# Shaping a nanobody against LSm3

Our target is the U6 snRNA-associated Sm-like protein LSm3: MADDVDQQQTTNTVEEPLDLIRLSLDERIYVKMRNDRELRGRLHAYDQHLNMILGDVEETVTTIEIDEETYEEIYKSTKRNIPMLFVRGDGVVLVAPPLRVG

Our starting binder is a nanobody of 125 residues: QVQLQESGGGLVQPGGSLRLSCAASGFTLSGVDASWVRQAPGEGREWVSYILGSSDTPYYADSVKGRFTIARDNVKNTLYLLMDSLKSDDTAVYYCARVKSDAEVVSILSDDFVWGQGTQVTVSS

Co-folded model of the target and the binder:
């Protein structure tokens, strides 16, 4: 395995996800995972592989079911609060600054 | 049979130090995510520290940063929690856990982990 991405040049080379995550340390961050899982929480720690520790997390999981009687798509969302969550970086699809909460 | 056994707890004065040990049997601790959690009397469980199996990167709760150190000894198959500058708020039963999931998100306080029996730490003047 190469010691790959930590060999940053002295130029202003920017890796967009890591720059955003670095700016979000000790702040709230939005993280989109695979399988329609969304996380909003305070970023306590991260590493170069996008592994993260989030606190005071609001997790939203959305599933789509087909109503067998009407054949319509039904979107079901489940929200829960998680005091402390470890996020594996290989499951992260998107990171973003916190949107104004609606 | 997968088991974890904590030890090293005891009574200590404020400002003191302790080293907790968590001996693993039935599995190899190397490469496995692990965590320390504590529970004070009448309280829920509180996450203390997490160590990533793939890189040994440690993570700490804000309440213990700079005072506690998580470490793994692969030769002894043992996880440690080195506790310095102990305060009365650190009084609790301390549990170690093997994280059982390859899931992409892991609730650090999950009941699905393999847990030890706990060791009591009491910080009292």

Let's look at the site, numbering each chain sequentially, without an antibody scheme. The binder's CDR3 loop runs alongside a target strand, where its Glu104, Val106 and Ile108 form backbone hydrogen bonds with target Arg88, Phe86 and Met84, respectively. Target Ile53, Met84 and Phe86 offer a hydrophobic patch, covered by binder Trp47, Tyr50, Leu52, Tyr59 and Ile108. Binder Asp33 adds a salt bridge to target Arg88.

Every structure and every effect on binding here is computed, not measured. Each trial makes replacements in the best design so far, which we call the baseline.

## 1. D33I/A103D

Against the target, the D33I/A103D variant is predicted to perform far worse than the baseline. Both positions originally engage target Arg88, Asp33 through its charge and Ala103 through its backbone. Isoleucine cannot keep the salt bridge, which may matter, but the variant has no reliable pose and we cannot separate the replacements.

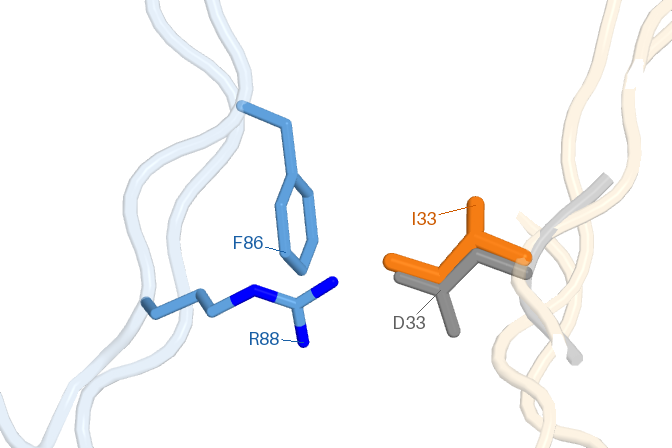
D33I is laid onto the earlier pose near target Phe86 and Arg88, with the old side chain gray, the new one orange and target residues blue. These views use one predicted model apiece and draw its polar contacts as dashes; the description keeps to bonds found in a majority of the models.

## 2. Y59Q/E104D

With Y59Q/E104D, predicted binding deteriorates sharply. Tyr59, in CDR2, lies against target Ala45, Ile53 and Phe86 and hydrogen-bonds to Asp47. Glutamine gives up that aromatic surface, while aspartate shortens the residue paired with target Arg88. Either could contribute, and the model cannot place this variant with confidence.

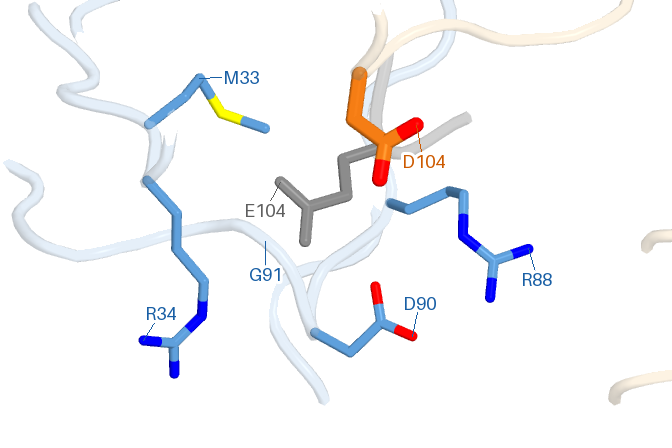
E104D is shown with target Arg34, Arg88 and Asp90.

## 3. S101I/S107L

For S101I/S107L, the computed verdict is a severely impaired binder. In the baseline's CDR3, Ser101 makes a backbone hydrogen bond to target Arg88, and Ser107 grazes target Ile82, Met84 and Leu85. Two bulkier, greasy side chains might disturb the loop, but we have no dependable pose to check.

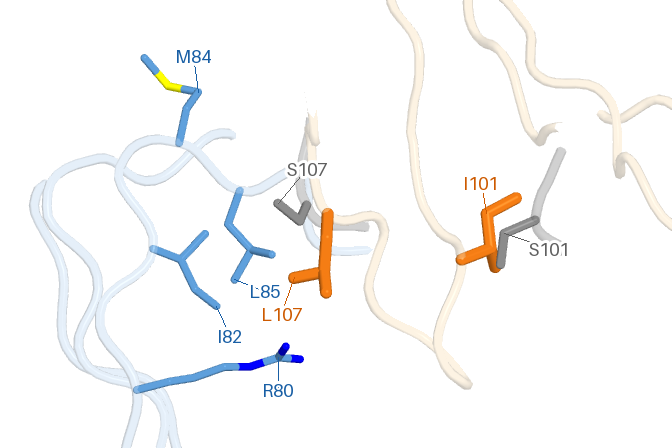
S107L and S101I appear with target Arg80, Ile82, Met84 and Leu85.

## 4. D33N/V106L

In this model, D33N/V106L appears to leave the binder far worse at binding, with no trustworthy pose. Asparagine keeps roughly the shape of Asp33 in CDR1 but removes the charge facing target Arg88. Leucine enlarges the residue whose backbone pairs with target Phe86. This trial alone cannot tell us which matters.

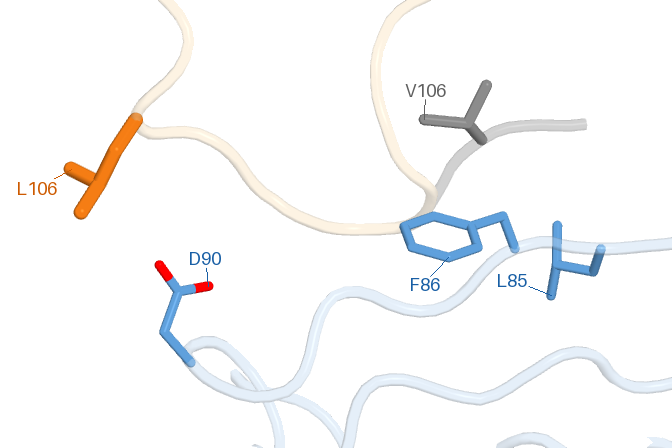
V106L is laid onto the earlier pose beside target Leu85, Phe86 and Asp90.

## 5. V106L

On its own, V106L is predicted to perform better than the baseline. Leucine retains the backbone bond to target Phe86 and now also packs against that residue, plausibly thanks to its longer reach. Binder Glu104 and Leu109 gain contacts with target Arg34 and Met84, while binder Ser101 and Val105 lose theirs with target Arg88 and Val87.

We carry V106L forward. The comparison also points to D33N as the damaging replacement in trial 4, probably through the lost charge.

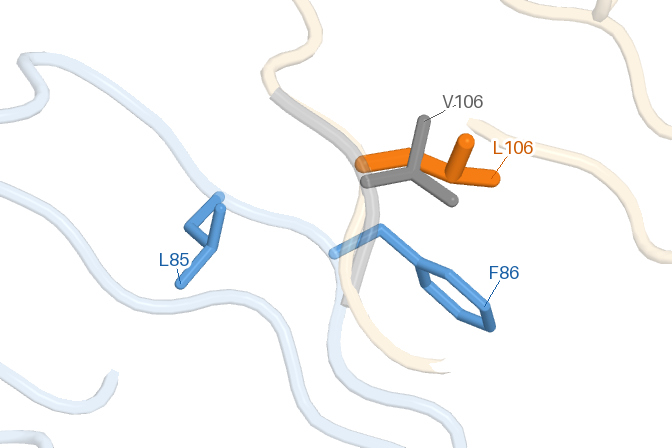
V106L is shown beside target Leu85 and Phe86.

## 6. P58T/A103S

With P58T/A103S, predicted binding stays about the same. Position 58 in CDR2 has no stable target contact as proline or threonine, and position 103 only brushes target Arg88 as alanine or serine. Such marginal positions may simply have room for modest changes. Binder Glu104 loses its packing against target Arg34, and we keep the baseline.

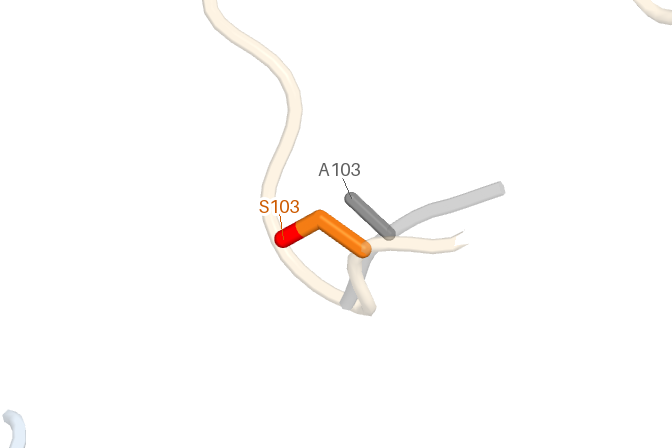
A103S is shown with no target residue close enough to draw.

## 7. L52I

For L52I, the computed verdict is an impaired binder. Leu52 in CDR2 rests on target Phe86; isoleucine keeps that contact and adds target Asn51. Binder Glu104 loses its contact with target Arg34, but that also happens without cost in trial 6. The contacts do not explain the decline, and touching more residues evidently guarantees nothing.

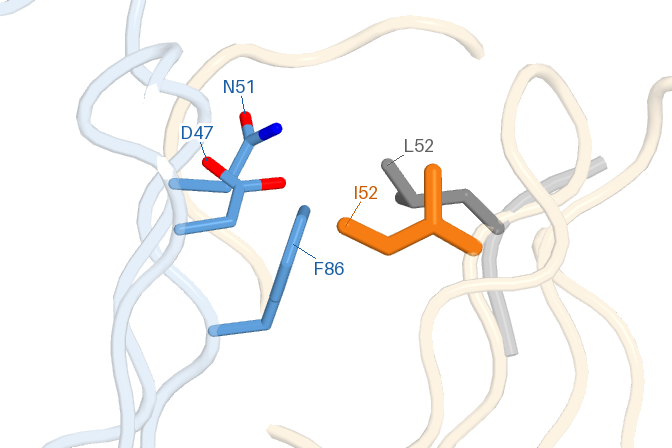
L52I appears with target Asp47, Asn51 and Phe86.

## 8. Y59D

In this model, Y59D appears to weaken binding greatly. The baseline's tyrosine spreads across target Ala45, Tyr46, Asp47 and Ile53, hydrogen-bonding to Asp47. The variant finds no convincing pose. Aspartate is probably too short to cover this surface, and it would bring a negative charge toward the target's own aspartate.

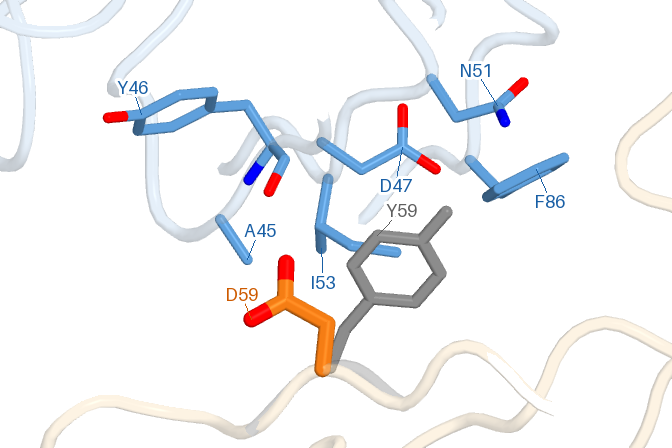
Y59D is laid onto the earlier pose among target Ala45, Tyr46, Asp47 and Ile53.

## 9. A103S/S107D

The A103S/S107D variant is predicted to outperform the baseline. Position 103 still only skims target Arg88, but Asp107 settles against target Ile82, where serine makes just a glancing contact. Since A103S belongs to a neutral pair in trial 6, Asp107 is the likelier contributor, though it is not tested alone. We carry both forward.

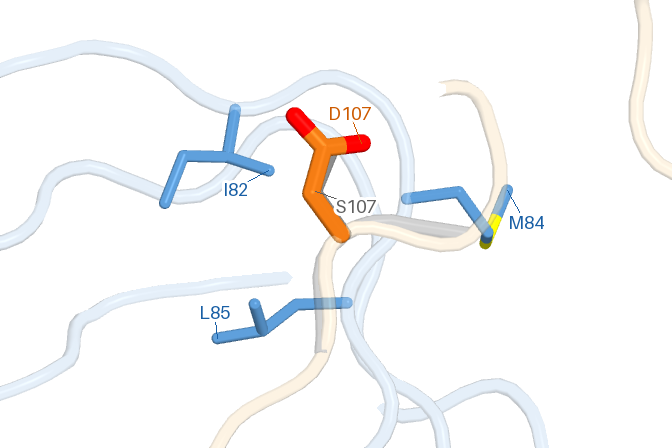
S107D is shown beside target Ile82, Met84 and Leu85.

## 10. S103G/I108P

With S103G/I108P, modelled binding deteriorates sharply, and no reliable pose remains. Ser103 is peripheral, but Ile108 nestles against target Ile53, Met84, Leu85 and Phe86 and pairs with the Met84 backbone. Proline lacks an amide hydrogen and suits strand pairing poorly, while glycine may loosen the loop. Both explanations remain possible.

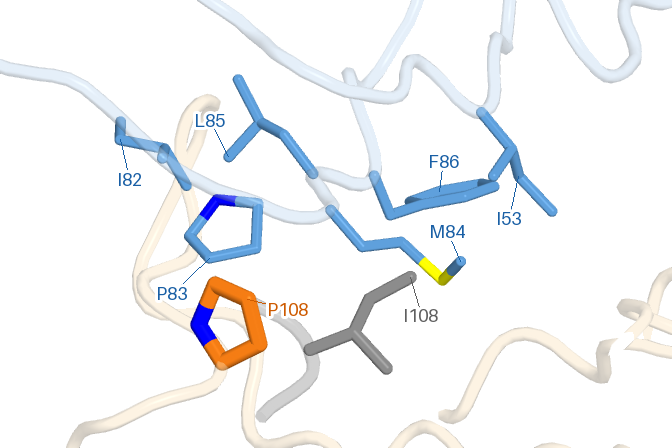
I108P appears among target Ile53, Met84, Leu85 and Phe86.

## 11. E104V/L106T

For E104V/L106T, the computed verdict is an equivalent binder. Glu104 forms a salt bridge with target Arg34 but sits near the like-charged target Asp90. Valine trades both for packing against target Met33 and Gly91. Thr106 loses leucine's packing against target Phe86, although both positions keep their backbone bonds.

Gains and losses may cancel. Notice that binder Asp33 also loses its salt bridge to target Arg88, so that contact is not always required. The baseline stays.

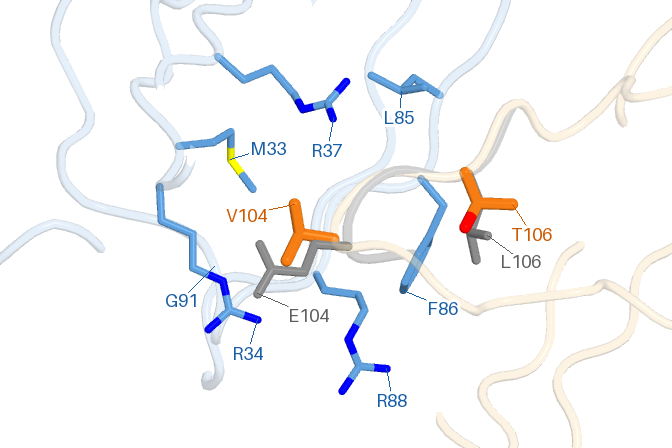
E104V and L106T are shown with target Met33, Arg34, Phe86 and Gly91.

## 12. I108F

In this model, I108F appears to leave the binder far worse at binding. Phenylalanine touches the same target residues as isoleucine and keeps the backbone bond to target Met84. Binder Val105 even gains a contact with target Met33. These contacts do not account for the loss; perhaps the large, flat ring fits the patch poorly.

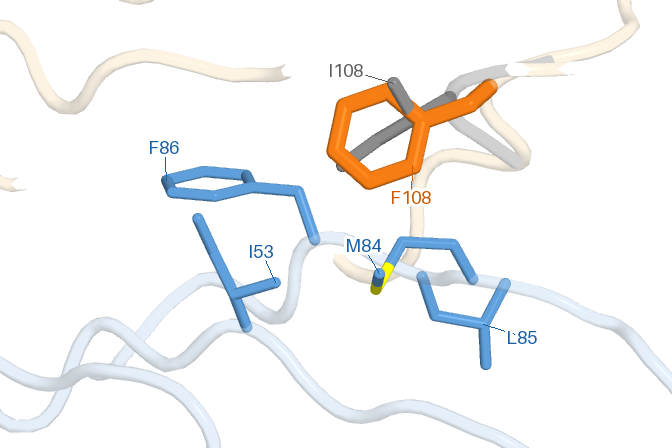
I108F is shown among target Ile53, Met84, Leu85 and Phe86.

## 13. Y50F/S103Q

Against the target, Y50F/S103Q is expected to perform worse than the baseline. Without its hydroxyl, CDR2 residue 50 stays on target Phe86 but loses target Ile53. Gln103, like serine, hardly reaches target Arg88, and binder Glu104 gains a hydrogen bond to target Asn35. Reduced coverage of the patch could be responsible, but we cannot exclude the glutamine.

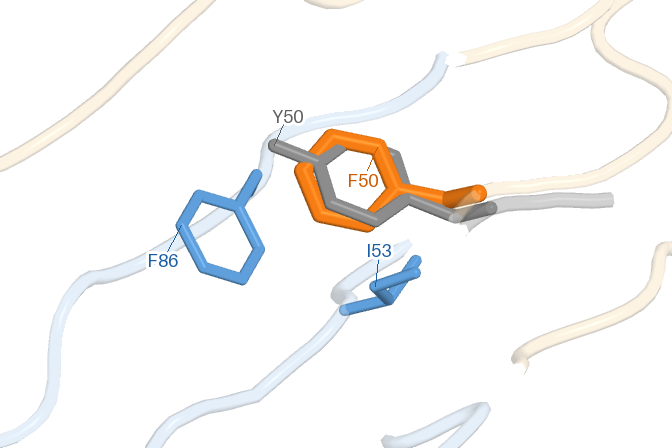
Y50F appears beside target Ile53 and Phe86.

## 14. V99L/L106I

With V99L/L106I, predicted binding improves. In CDR3, Val99 has no stable target contact, whereas leucine just reaches target Arg88. Ile106 preserves both the backbone bond and the packing with target Phe86. Elsewhere, binder Asp102 gains a salt bridge to target Arg88, suggesting that the pair subtly repositions the loop. We carry both forward without crediting either alone.

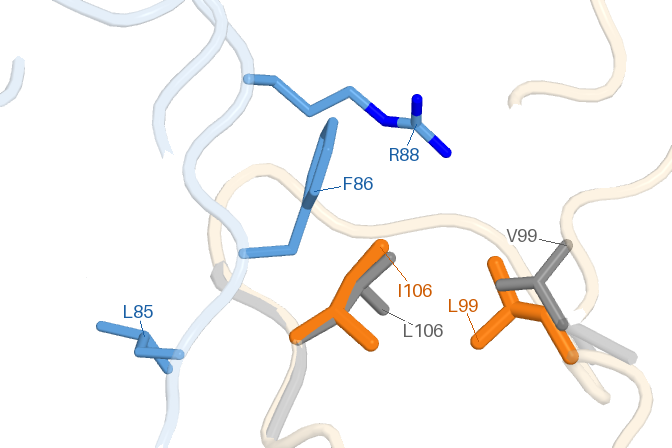
L106I and V99L are shown with target Leu85, Phe86 and Arg88.

## 15. L52A/E104D

For L52A/E104D, the computed verdict is a comparable binder. Alanine gives up most of Leu52's contact with target Phe86. Asp104 keeps the salt bridge to target Arg34 and the backbone bond to target Arg88, though its charge lies near target Asp90. Binder Val105 gains packing against target Met33. In this combination, leucine's bulk seems dispensable, and we keep the baseline.

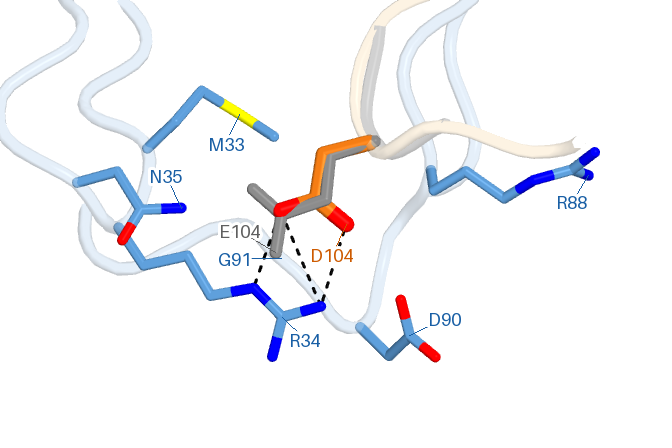
E104D appears with target Arg34, Asn35, Arg88 and Asp90.

## 16. I106T/D107A

In this model, I106T/D107A appears to weaken binding greatly. Thr106 holds the backbone bond but stops packing against target Phe86, and Ala107 only grazes target Ile82, where aspartate packs. A new contact between binder Val105 and target Val87 does not compensate. Threonine is tolerated in trial 11's combination, so the cause may be Ala107 or the loss of both neighboring contacts together.

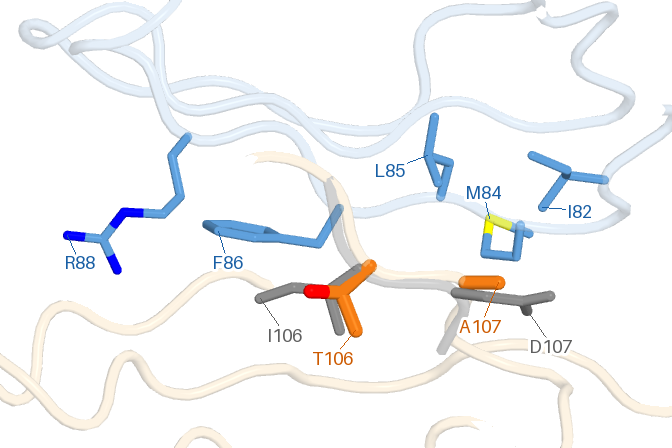
I106T and D107A are shown with target Ile82, Met84, Leu85 and Phe86.

## 17. Y59P/S103A

The Y59P/S103A variant is predicted to perform far worse than the baseline. Position 103 makes a backbone hydrogen bond to target Arg88 before and after. Pro59, however, retains only target Ala45, giving up Asp47, Ile53 and Phe86. Binder Trp47 loses target Ile53 and binder Asp102 loses its salt bridge, although binder Leu52 and Leu99 gain contacts. Losing the tyrosine is the likely cause, in keeping with trial 8.

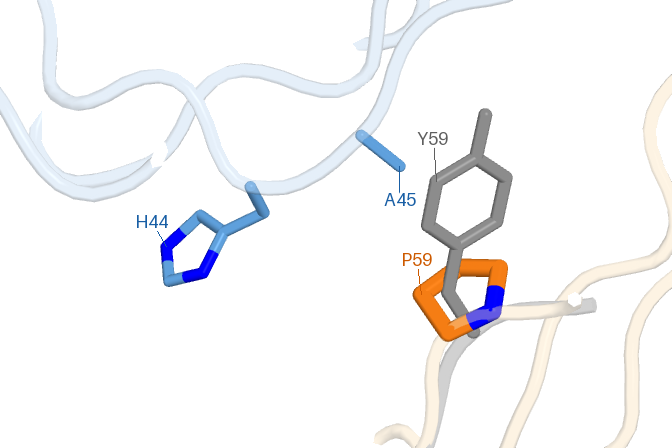
Y59P is shown near target His44 and Ala45, with the old binder laid onto the new pose.

## What this target wants

The best design comes from trial 14 and carries V99L/A103S/V106I/S107D relative to the start. It is predicted to bind far better than the starting nanobody, with a confidently modelled interface.

Here is its sequence: QVQLQESGGGLVQPGGSLRLSCAASGFTLSGVDASWVRQAPGEGREWVSYILGSSDTPYYADSVKGRFTIARDNVKNTLYLLMDSLKSDDTAVYYCARLKSDSEVIDILSDDFVWGQGTQVTVSS

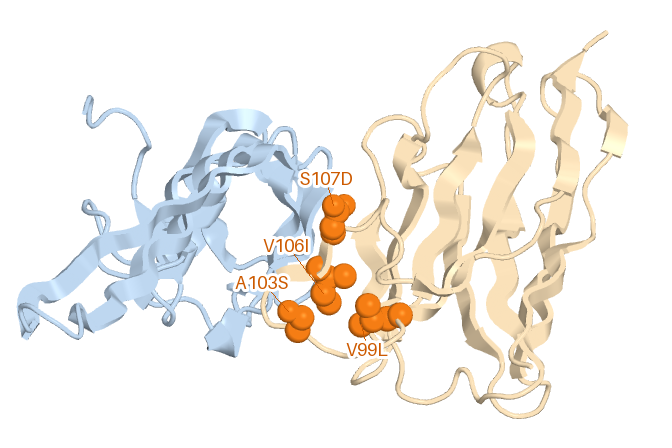
The whole final complex shows the target in pale blue and the binder in pale orange, with side chains that differ from the start as orange spheres.

The predictions favor a CDR3 that pairs its backbone with the target strand through positions 104, 106 and 108. They favor leucine or isoleucine at 106 against target Phe86, and isoleucine at 108 on the hydrophobic patch. Between them, aspartate at 107 looks useful, though the evidence comes from paired replacements. From CDR2, they favor Tyr59, with its broad packing and hydrogen bond to target Asp47, and more tentatively Tyr50.

Around that core, the best design meets the target's arginines with acidic side chains: Asp33 and Asp102 for target Arg88, and Glu104 for target Arg34. Binder position 104 also accepts valine or aspartate in some combinations, and 103 accepts alanine or serine.

In the binder, the predictions argue against neutralizing Asp33, replacing Tyr59 with a smaller residue, or putting isoleucine at 52. They also disfavor phenylalanine, and probably proline, at 108, where the shape of the side chain seems to matter along with its hydrophobicity.